The surface this binder covers is mostly helical, with one loop at its edge. It mixes acidic side chains with a nonpolar and aromatic patch, so a good binder has to satisfy both charge and shape. The target is 2-hydroxy-3-oxopropionate reductase from Bacillota, and the binder is a nanobody. The structures and binding outcomes discussed here are all computed estimates, and only experiments could confirm them.

Target sequence: MPLFEAMGKNIIYCGNSGMGQHTKMANQIAIAGAVTGVAEAIIYAEKMGLDQNTMLNAISAGAAGSWQMTNNGPKMINHDTTPGFFIKHFVKDMNIALDCATKNNLELPVLKLVQSMYQDMIDHGEEDLGTQAIYEYYLHK
Starting nanobody: QVQLVESGGGLVQAEGSLRLSCLVSGDVSSFNVLGWYRQAPGKQREFVARIIAGVLINYADSVRGRFTISKDNSKKTLYLQMGSLQPEDTAVYYCRLVEGRTYWGQGTQVTVSS

Predicted complex (target, then binder):
Amino acid sequence: MPLFEAMGKNIIYCGNSGMGQHTKMANQIAIAGAVTGVAEAIIYAEKMGLDQNTMLNAISAGAAGSWQMTNNGPKMINHDTTPGFFIKHFVKDMNIALDCATKNNLELPVLKLVQSMYQDMIDHGEEDLGTQAIYEYYLHK
Amino acid sequence: QVQLVESGGGLVQAEGSLRLSCLVSGDVSSFNVLGWYRQAPGKQREFVARIIAGVLINYADSVRGRFTISKDNSKKTLYLQMGSLQPEDTAVYYCRLVEGRTYWGQGTQVTVSS
């Protein structure tokens, strides 16, 4: 019974909406890894002299595929930073997830790094760009 | 509470070198998004260099090839090795950490005499 009480208390403490809120946070955690993974794959393709669009098309239908690769990958390649989902909203969600993780003694090192990179973008006036603009952050121009 | 303290600034002649240090103390777990900025009199604070996760390093064009950013995770210390210094490098230099929120040091003065 102590385990259920601890889990119940942690869920209540982290959010008033309960399981729905935690599912949203898990979704944002997964997105953070996916969007940066896509950005790094596109950077790798450029550095190795691959056609970036050909590379994306070759891997998007397989195990590496994701909504981020299919929908944001082309935007990255074209340097299109227009929002579908704003950086400021993504950072807000990541902050909620990190706060909940901290309160439950859960370490999420990939999420911490990704949040810090997007927060750095916000500090430089990029809060109204789309989350795919992380690609420009890697390029630094 | 997280605190950043810069040191290593001073007066140096053109073409000289300085090494800046930034000691980070307090509850810092990742120490991964770090940078140096500078502010010359009458100008806005500007980017100098950053180091992300110990591996992704970027420099402002004006310092590329002359400055080197690095860190020591065990000492929680960020460094800026500055070479071939010019009078235009005269500024207050600030270290910056991003972890949850942004933290700034108080700054260290670098003055390059011609």
């Amino acid at each position: 019974m102590p385990l259920f009480e601890a889990m119940g208390k942690n869920i209540i403490y982290c959010g008033n909406s309960g399981m729905g809120q935690h599912t949203k946070m898990a979704n944002q955690i997964a997105i953070a890894g996916a969007v940066t993974g896509v950005a790094e794959a596109i950077i790798y393709a450029e550095k190795m002299g691959l056609d970036q669009n050909t590379m994306l098309n070759a891997i998007s239908a397989g195990a590496a595929g994701s909504w981020q690769m299919t929908n944001n990958g082309p935007k990255m390649i074209n340097h299109d930073t227009t929002p579908g989902f704003f950086i400021k909203h993504f950072v807000k969600d990541m902050n909620i997830a990190l706060d909940c993780a901290t309160k439950n003694n859960l370490e999420l090192p990939v999420l911490k790094l990704v949040q810090s990179m997007y927060q750095d973008m916000i500090d430089h006036g990029e809060e109204d760009l789309g989350t795919q603009a992380i690609y420009e952050y890697y390029l630094h121009k | 509470q997280v605190q950043l303290v810069e040191s290593g600034g001073g007066l140096v002649q053109a073409e000289g070198s300085l090494r800046l240090s930034c000691l980070v103390s307090g509850d810092v777990s990742s120490f991964n998004v770090l940078g140096w900025y500078r502010q010359a009199p009458g100008k806005q604070r500007e980017f100098v260099a950053r180091i992300i996760a110990g591996v992704l390093i970027n420099y402002a064009d004006s310092v590329r090839g002359r400055f080197t950013i690095s860190k020591d995770n065990s000492k929680k210390t960020l460094y800026l090795q500055m070479g071939s210094l010019q009078p235009e490098d005269t500024a207050v230099y600030y270290c910056r950490l991003v972890e949850g929120r942004t933290y700034w040091g108080q700054g260290t003065q670098v003055t390059v005499s011609s």

Numbering runs sequentially along each chain, so the nanobody positions don't follow an antibody numbering scheme.

On the target, D120 and D123 form the acidic part of the site. L113, M117, Y137 and Y138 supply most of the greasy and aromatic surface, and H140 sits in the loop. In the starting model, the binder's R50 (CDR2) and R96 (CDR3) both form salt bridges with D120, and R96 also reaches D123. I52, A53 and L56 in CDR2 cover the nonpolar patch. V33 in CDR1 and V98 in CDR3 rest near S116. Framework residues Y37 and F47 touch H124 and H140.

## A53G with N58Q

This design changes two CDR2 positions, A53G and N58Q. Predicted interface against the target: likely worse than that of the parent sequence, which here is the starting nanobody. In the parent, A53 sits against the target's L113 and N58 against H140. The model of the variant is too uncertain to show what replaces those contacts. Glycine has no side chain to offer L113, which may contribute, but the pair can't be separated into individual effects. The parent is unchanged.

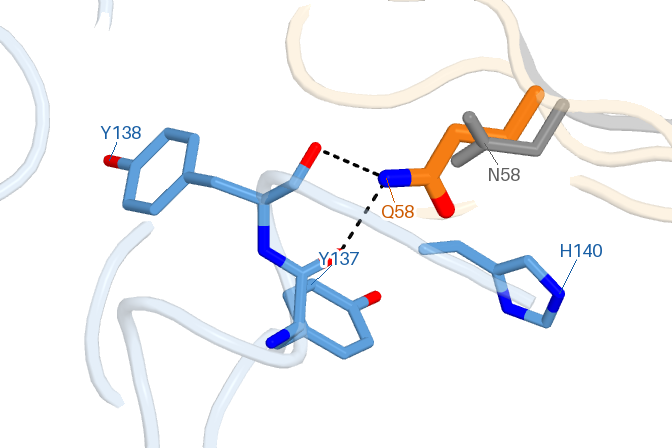
Close-up of N58Q with target residues Y137, Y138 and H140; the old side chain is gray, the new one orange and the target blue. Here and below, any dashes link polar atoms that lie close in one sampled model; a bond that most other predictions lack is treated as absent in the text.

## I52L

This is a single substitution in CDR2, I52L. With I52L in place, predicted binding falls. The binder's I52 lies against M117 and Y137 in the parent sequence, and no reliable placement emerges for the leucine. The two side chains have the same number of carbons and are equally greasy, so the likely issue is shape: isoleucine branches closer to the backbone than leucine does. The parent sequence stays as it is.

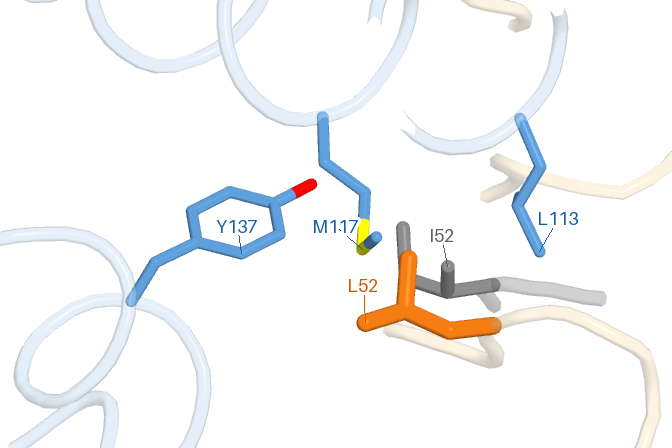
Close-up of I52L with target residues L113, M117 and Y137.

## S29Y with N58Q

Here S29Y in CDR1 is combined with N58Q in CDR2. By prediction, target binding is diminished in the double mutant. S29 starts with a hydrogen bond to the target's K112, while N58 touches H140. The new contacts can't be read with confidence. Tyrosine keeps a hydroxyl but is far larger than serine, so crowding near K112 is a plausible cause. N58Q is present too, however, so the blame can't be assigned. The parent is still the starting nanobody.

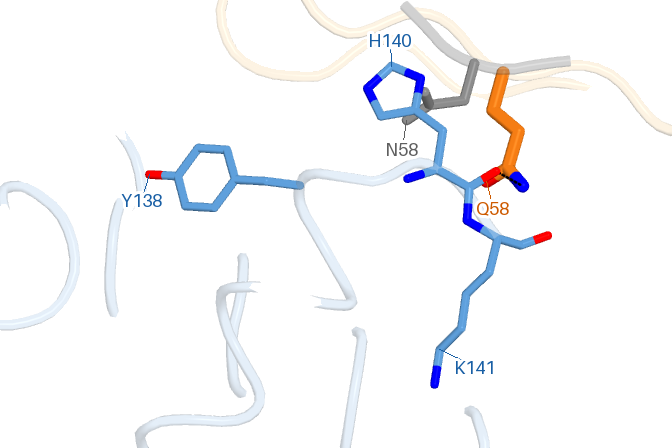
Close-up of N58Q with target residues Y138, H140 and K141.

## V33A with T102V

The substitutions are V33A in CDR1 and T102V in CDR3. The V33A/T102V variant is predicted to bind less strongly than the parent sequence. V33 packs against the target's S116 and D120, and T102 makes a hydrogen bond to D123. Alanine is smaller than valine, and valine at 102 has no hydroxyl with which to hydrogen-bond. Either loss could matter, though the variant's own interface isn't modelled well enough to check. The pair is not carried forward.

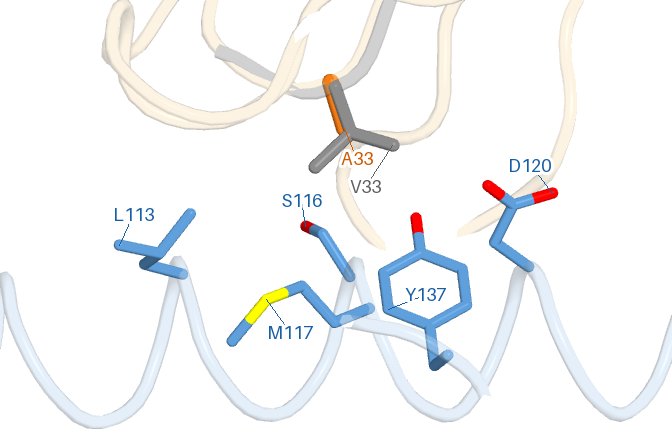
Close-up of V33A, laid onto the earlier design's pose, with target residues L113, S116, M117, D120 and Y137.

## R50S with T102V

This design pairs R50S in CDR2 with T102V in CDR3. Predicted interface against the target: likely worse than that of the parent sequence. R50 does a lot in the parent. It forms a salt bridge with D120, its side chain hydrogen-bonds to the backbone of Y137, and it also touches Y137 and H140. Serine is short and uncharged, so it can't make that salt bridge, which is a reasonable explanation for at least part of the drop. T102V also removes the hydroxyl that bonds to D123, and the two effects stay tangled. The parent sequence is kept.

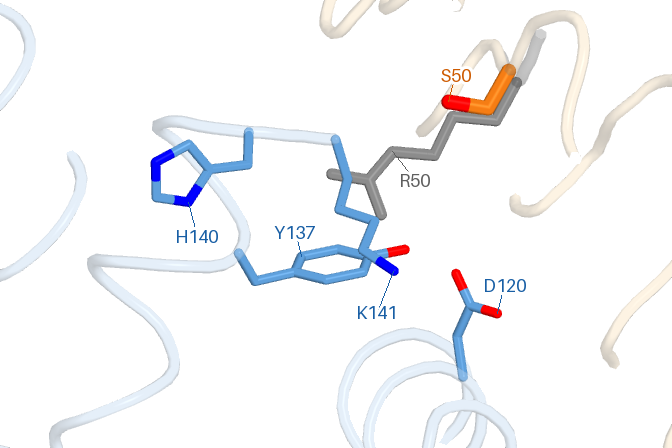
Close-up of R50S with target residues D120, Y137, H140 and K141.

## N32L with L56I

N32L in CDR1 joins L56I in CDR2. With both in place, predicted binding falls. N32 makes only slight contact with the target's L113, whereas L56 rests on Y138. Putting a leucine near L113 looks sensible on paper, since both are nonpolar, but the prediction doesn't reward the combination. The model gives no trustworthy view of either new side chain, and this design alone can't say which change costs more. The parent remains the starting nanobody.

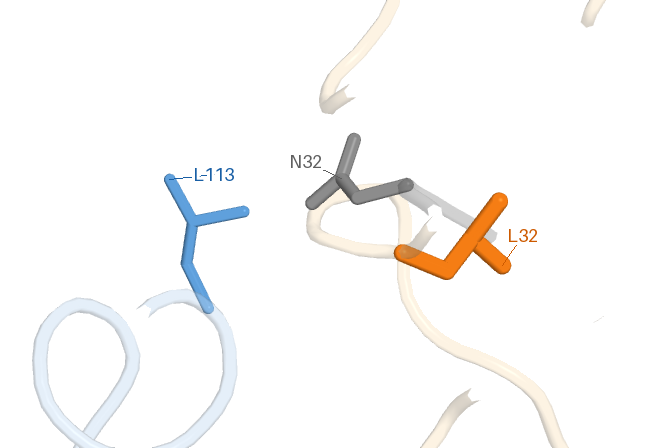
Close-up of N32L with target residue L113.

## L56I with R96T

L56I in CDR2 is now combined with R96T in CDR3. Target binding is diminished in this mutant, according to the prediction. L56 covers Y138 in the parent, and R96 forms salt bridges with both D120 and D123. Threonine has no charge, so those salt bridges are not available to it. That may hurt, but L56I is changed at the same time and the resulting pose is unclear. Neither substitution is adopted.

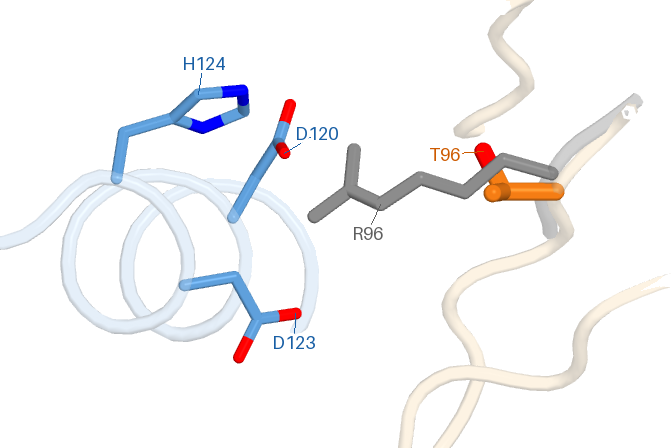
Close-up of R96T with target residues D120, D123 and H124.

## L56I

This design tests L56I by itself. The L56I variant is predicted to bind less strongly than the parent sequence. That is informative, because it isolates a substitution seen twice above in pairs: L56I looks harmful in the prediction even without a partner. Leucine and isoleucine match in size and greasiness, so the difference probably lies in how each shape meets Y138. The isoleucine has no dependable modelled position to confirm this. L56 stays.

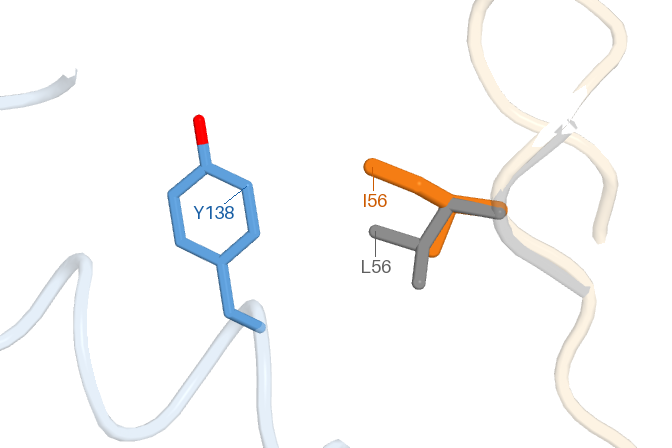
Close-up of L56I with target residue Y138.

## R96S

The single substitution is R96S in CDR3. Predicted interface against the target: likely about equal to that of the parent sequence. This happens even though the salt bridges from R96 to D120 and D123 disappear, S96 makes no lasting contact with the target, and R50 loses its own salt bridge with D120. The contacts don't explain why so much lost charge pairing costs so little in the prediction. With no gain, the parent sequence keeps R96.

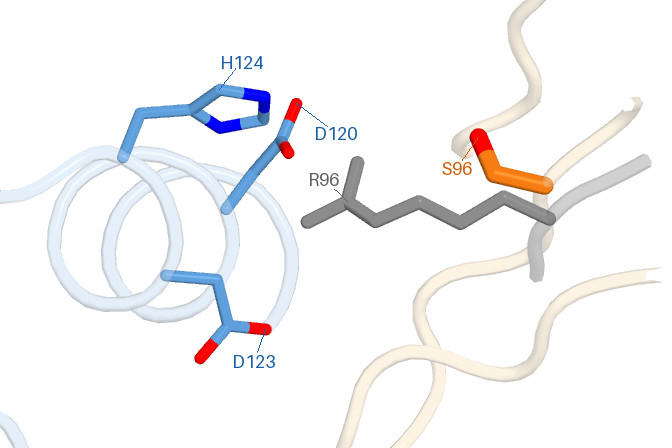
Close-up of R96S with target residues D120, D123 and H124.

## S29A with V98P

S29A in CDR1 is paired with V98P in CDR3. With these in place, predicted binding falls. S29 hydrogen-bonds to K112, and alanine has no polar group to do the same. V98 uses its backbone to hydrogen-bond with S116 and packs its side chain on S116 and Q119. Proline is rigid and could disturb that stretch of backbone. Either change might be responsible, and the variant's interface isn't resolved well enough to choose. The parent sequence is unchanged.

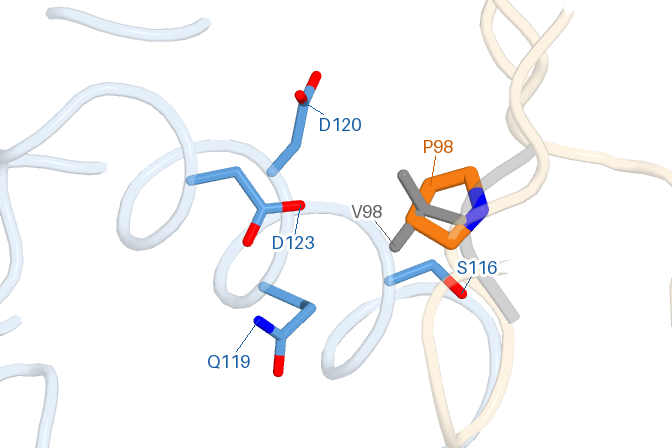
Close-up of V98P with target residues S116, Q119, D120 and D123.

## V33I with R50L

This design makes V33I in CDR1 and R50L in CDR2. The prediction is that target binding is diminished in the double mutant. V33 sits on S116 and D120, while R50 supplies the salt bridge to D120 and its contacts around Y137 and H140. Leucine removes the positive charge beside an acidic residue, a likely penalty. Isoleucine is also slightly larger than valine, so its share is unknown. The parent sequence retains both original residues.

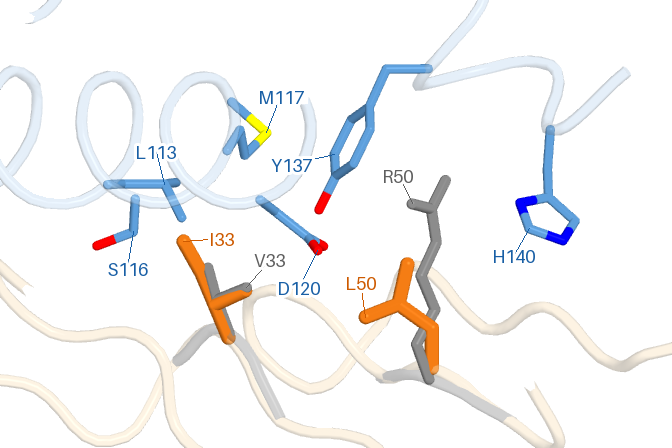
Close-up of V33I and R50L, laid onto the earlier design's pose, with target residues L113, S116, M117, D120, Y137 and H140.

## I52D with G100N

I52D in CDR2 comes with G100N in CDR3. The I52D/G100N variant is expected to bind less strongly than the parent sequence. I52 lies on M117 and Y137, and G100 makes a hydrogen bond to Q115 through its backbone. Aspartate would bring a negative charge to a largely nonpolar contact, which is a poor match. Asparagine also adds a side chain where glycine has none, so the result can't be pinned on position 52 alone. The substitutions are dropped.

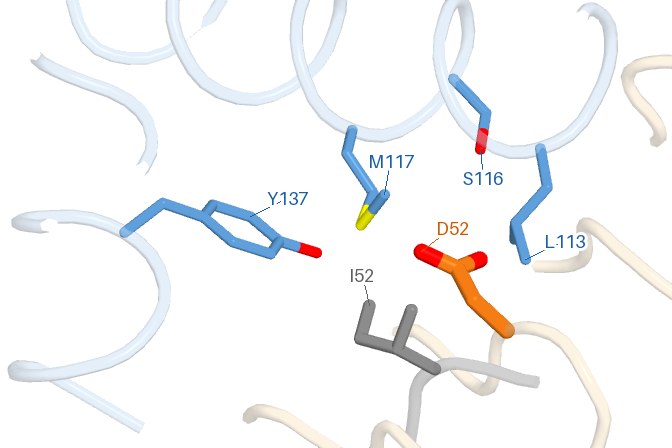
Close-up of I52D with target residues L113, S116, M117 and Y137.

## Y59D with T102Y

The two substitutions are Y59D in CDR2 and T102Y in CDR3. Predicted interface against the target: likely worse than that of the parent sequence. Y59 has no lasting contact with the target in the parent, while T102 hydrogen-bonds to D123. Tyrosine still carries a hydroxyl at 102, but its bulk may not fit where threonine did. The variant's contacts are too uncertain to test that, or to clear Y59D. The parent sequence is still the starting nanobody.

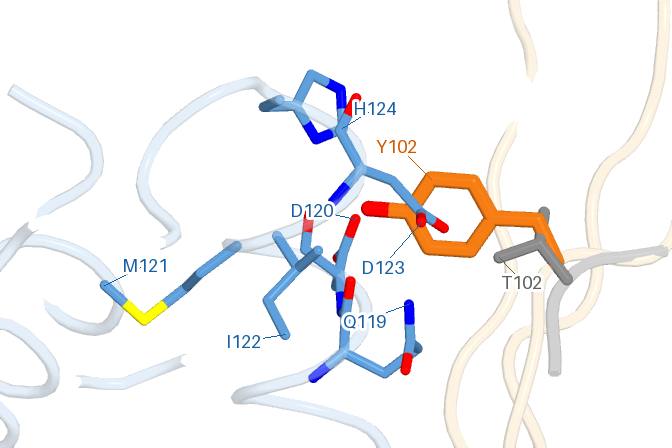
Close-up of T102Y, laid onto the earlier design's pose, with target residues Q119, D120, M121, I122, D123 and H124.

## N58Q with R96K

N58Q in CDR2 is combined with R96K in CDR3. With both in place, predicted binding rises by a large margin. Q58 still touches H140, and its side chain now hydrogen-bonds to the backbone of Y137 and Y138. K96 keeps the salt bridges to D120 and D123 and packs on D123 as well. Elsewhere, the backbone of Y59 gains a hydrogen bond to H140 and T102 packs on D123, while R50 gives up its hydrogen bond to Y137 and its contact with H140. Glutamine's longer side chain, together with a retained positive charge at 96, plausibly accounts for the gain, but the two contributions aren't separated. This double mutant becomes the new parent sequence.

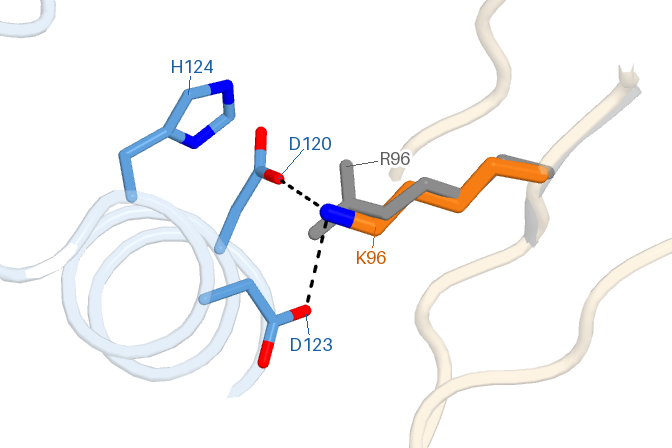
Close-up of R96K with target residues D120, D123 and H124.

## V98M

Working from the new parent, this design makes V98M in CDR3. Target binding is strongly diminished in the prediction. V98 packs on S116, Q119 and D120 in this parent. Methionine is also nonpolar but longer and more flexible, so a compact space that suits valine may not accommodate it. Its modelled position is too unreliable to show where it goes. V98 is retained, along with Q58 and K96.

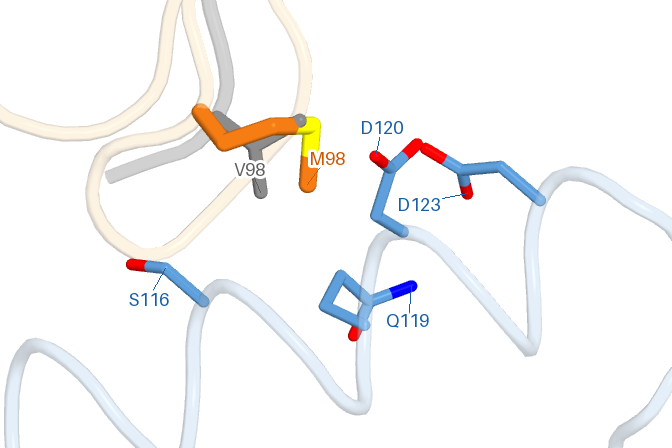
Close-up of V98M with target residues S116, Q119, D120 and D123.

## I57L

The substitution is I57L in CDR2. The I57L variant is predicted to bind more strongly than the parent sequence. Neither I57 nor L57 makes a lasting contact with the target, so the interface itself doesn't explain the improvement. An indirect effect within the loop is possible, but nothing in the contacts demonstrates one. I57L is carried forward.

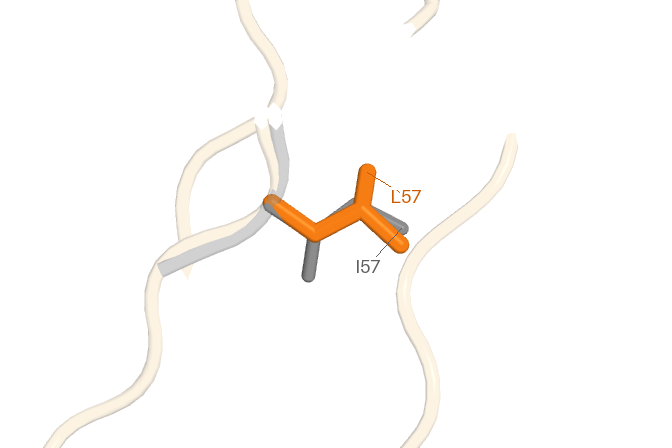
Close-up of I57L, with no target residue close enough to be drawn.

## The best design and what this target wants

The best design overall carries N58Q, R96K and I57L, and is predicted to bind far better than the starting nanobody.

Final sequence: QVQLVESGGGLVQAEGSLRLSCLVSGDVSSFNVLGWYRQAPGKQREFVARIIAGVLLQYADSVRGRFTISKDNSKKTLYLQMGSLQPEDTAVYYCKLVEGRTYWGQGTQVTVSS

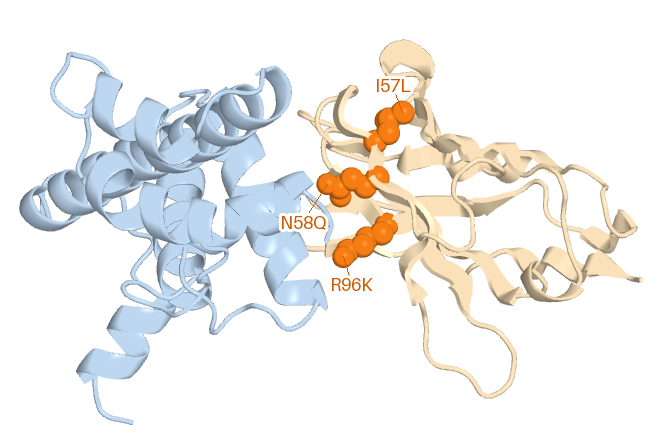
The whole final complex, with the target in pale blue, the binder in pale orange and the side chains that differ from the start as orange spheres.

The predictions favor positive charge facing D120 and D123. In the final model, R50 pairs with D120 and K96 with both aspartates. Both designs that replace R50 with an uncharged residue look worse, though each carries a second change. Position 96 is less clear-cut: lysine appears in the much-improved pair, yet serine alone is roughly neutral, so charge there looks useful rather than essential.

The nonpolar patch wants particular shapes as well as greasy side chains. Keep I52 against M117 and Y137, and L56 against Y138, since even swapping leucine and isoleucine at either position is predicted to hurt. V98 should stay compact, as methionine there is strongly disfavored. Valine at 33 also seems a sensible default, because both smaller and larger replacements appear in weaker-scoring predictions, albeit alongside other changes.

At the edge, a polar side chain at 58 can reach the backbone of Y137 and Y138. Glutamine does so in the best design, but its two earlier pairings were unfavorable, so its value may depend on the company it keeps. S29 and T102 are best left as small hydroxyl residues facing K112 and D123, and A53 and G100 are best left alone, all with the caution that they were only changed in pairs. Finally, L57 is a reminder that a residue away from the interface can still shift the prediction.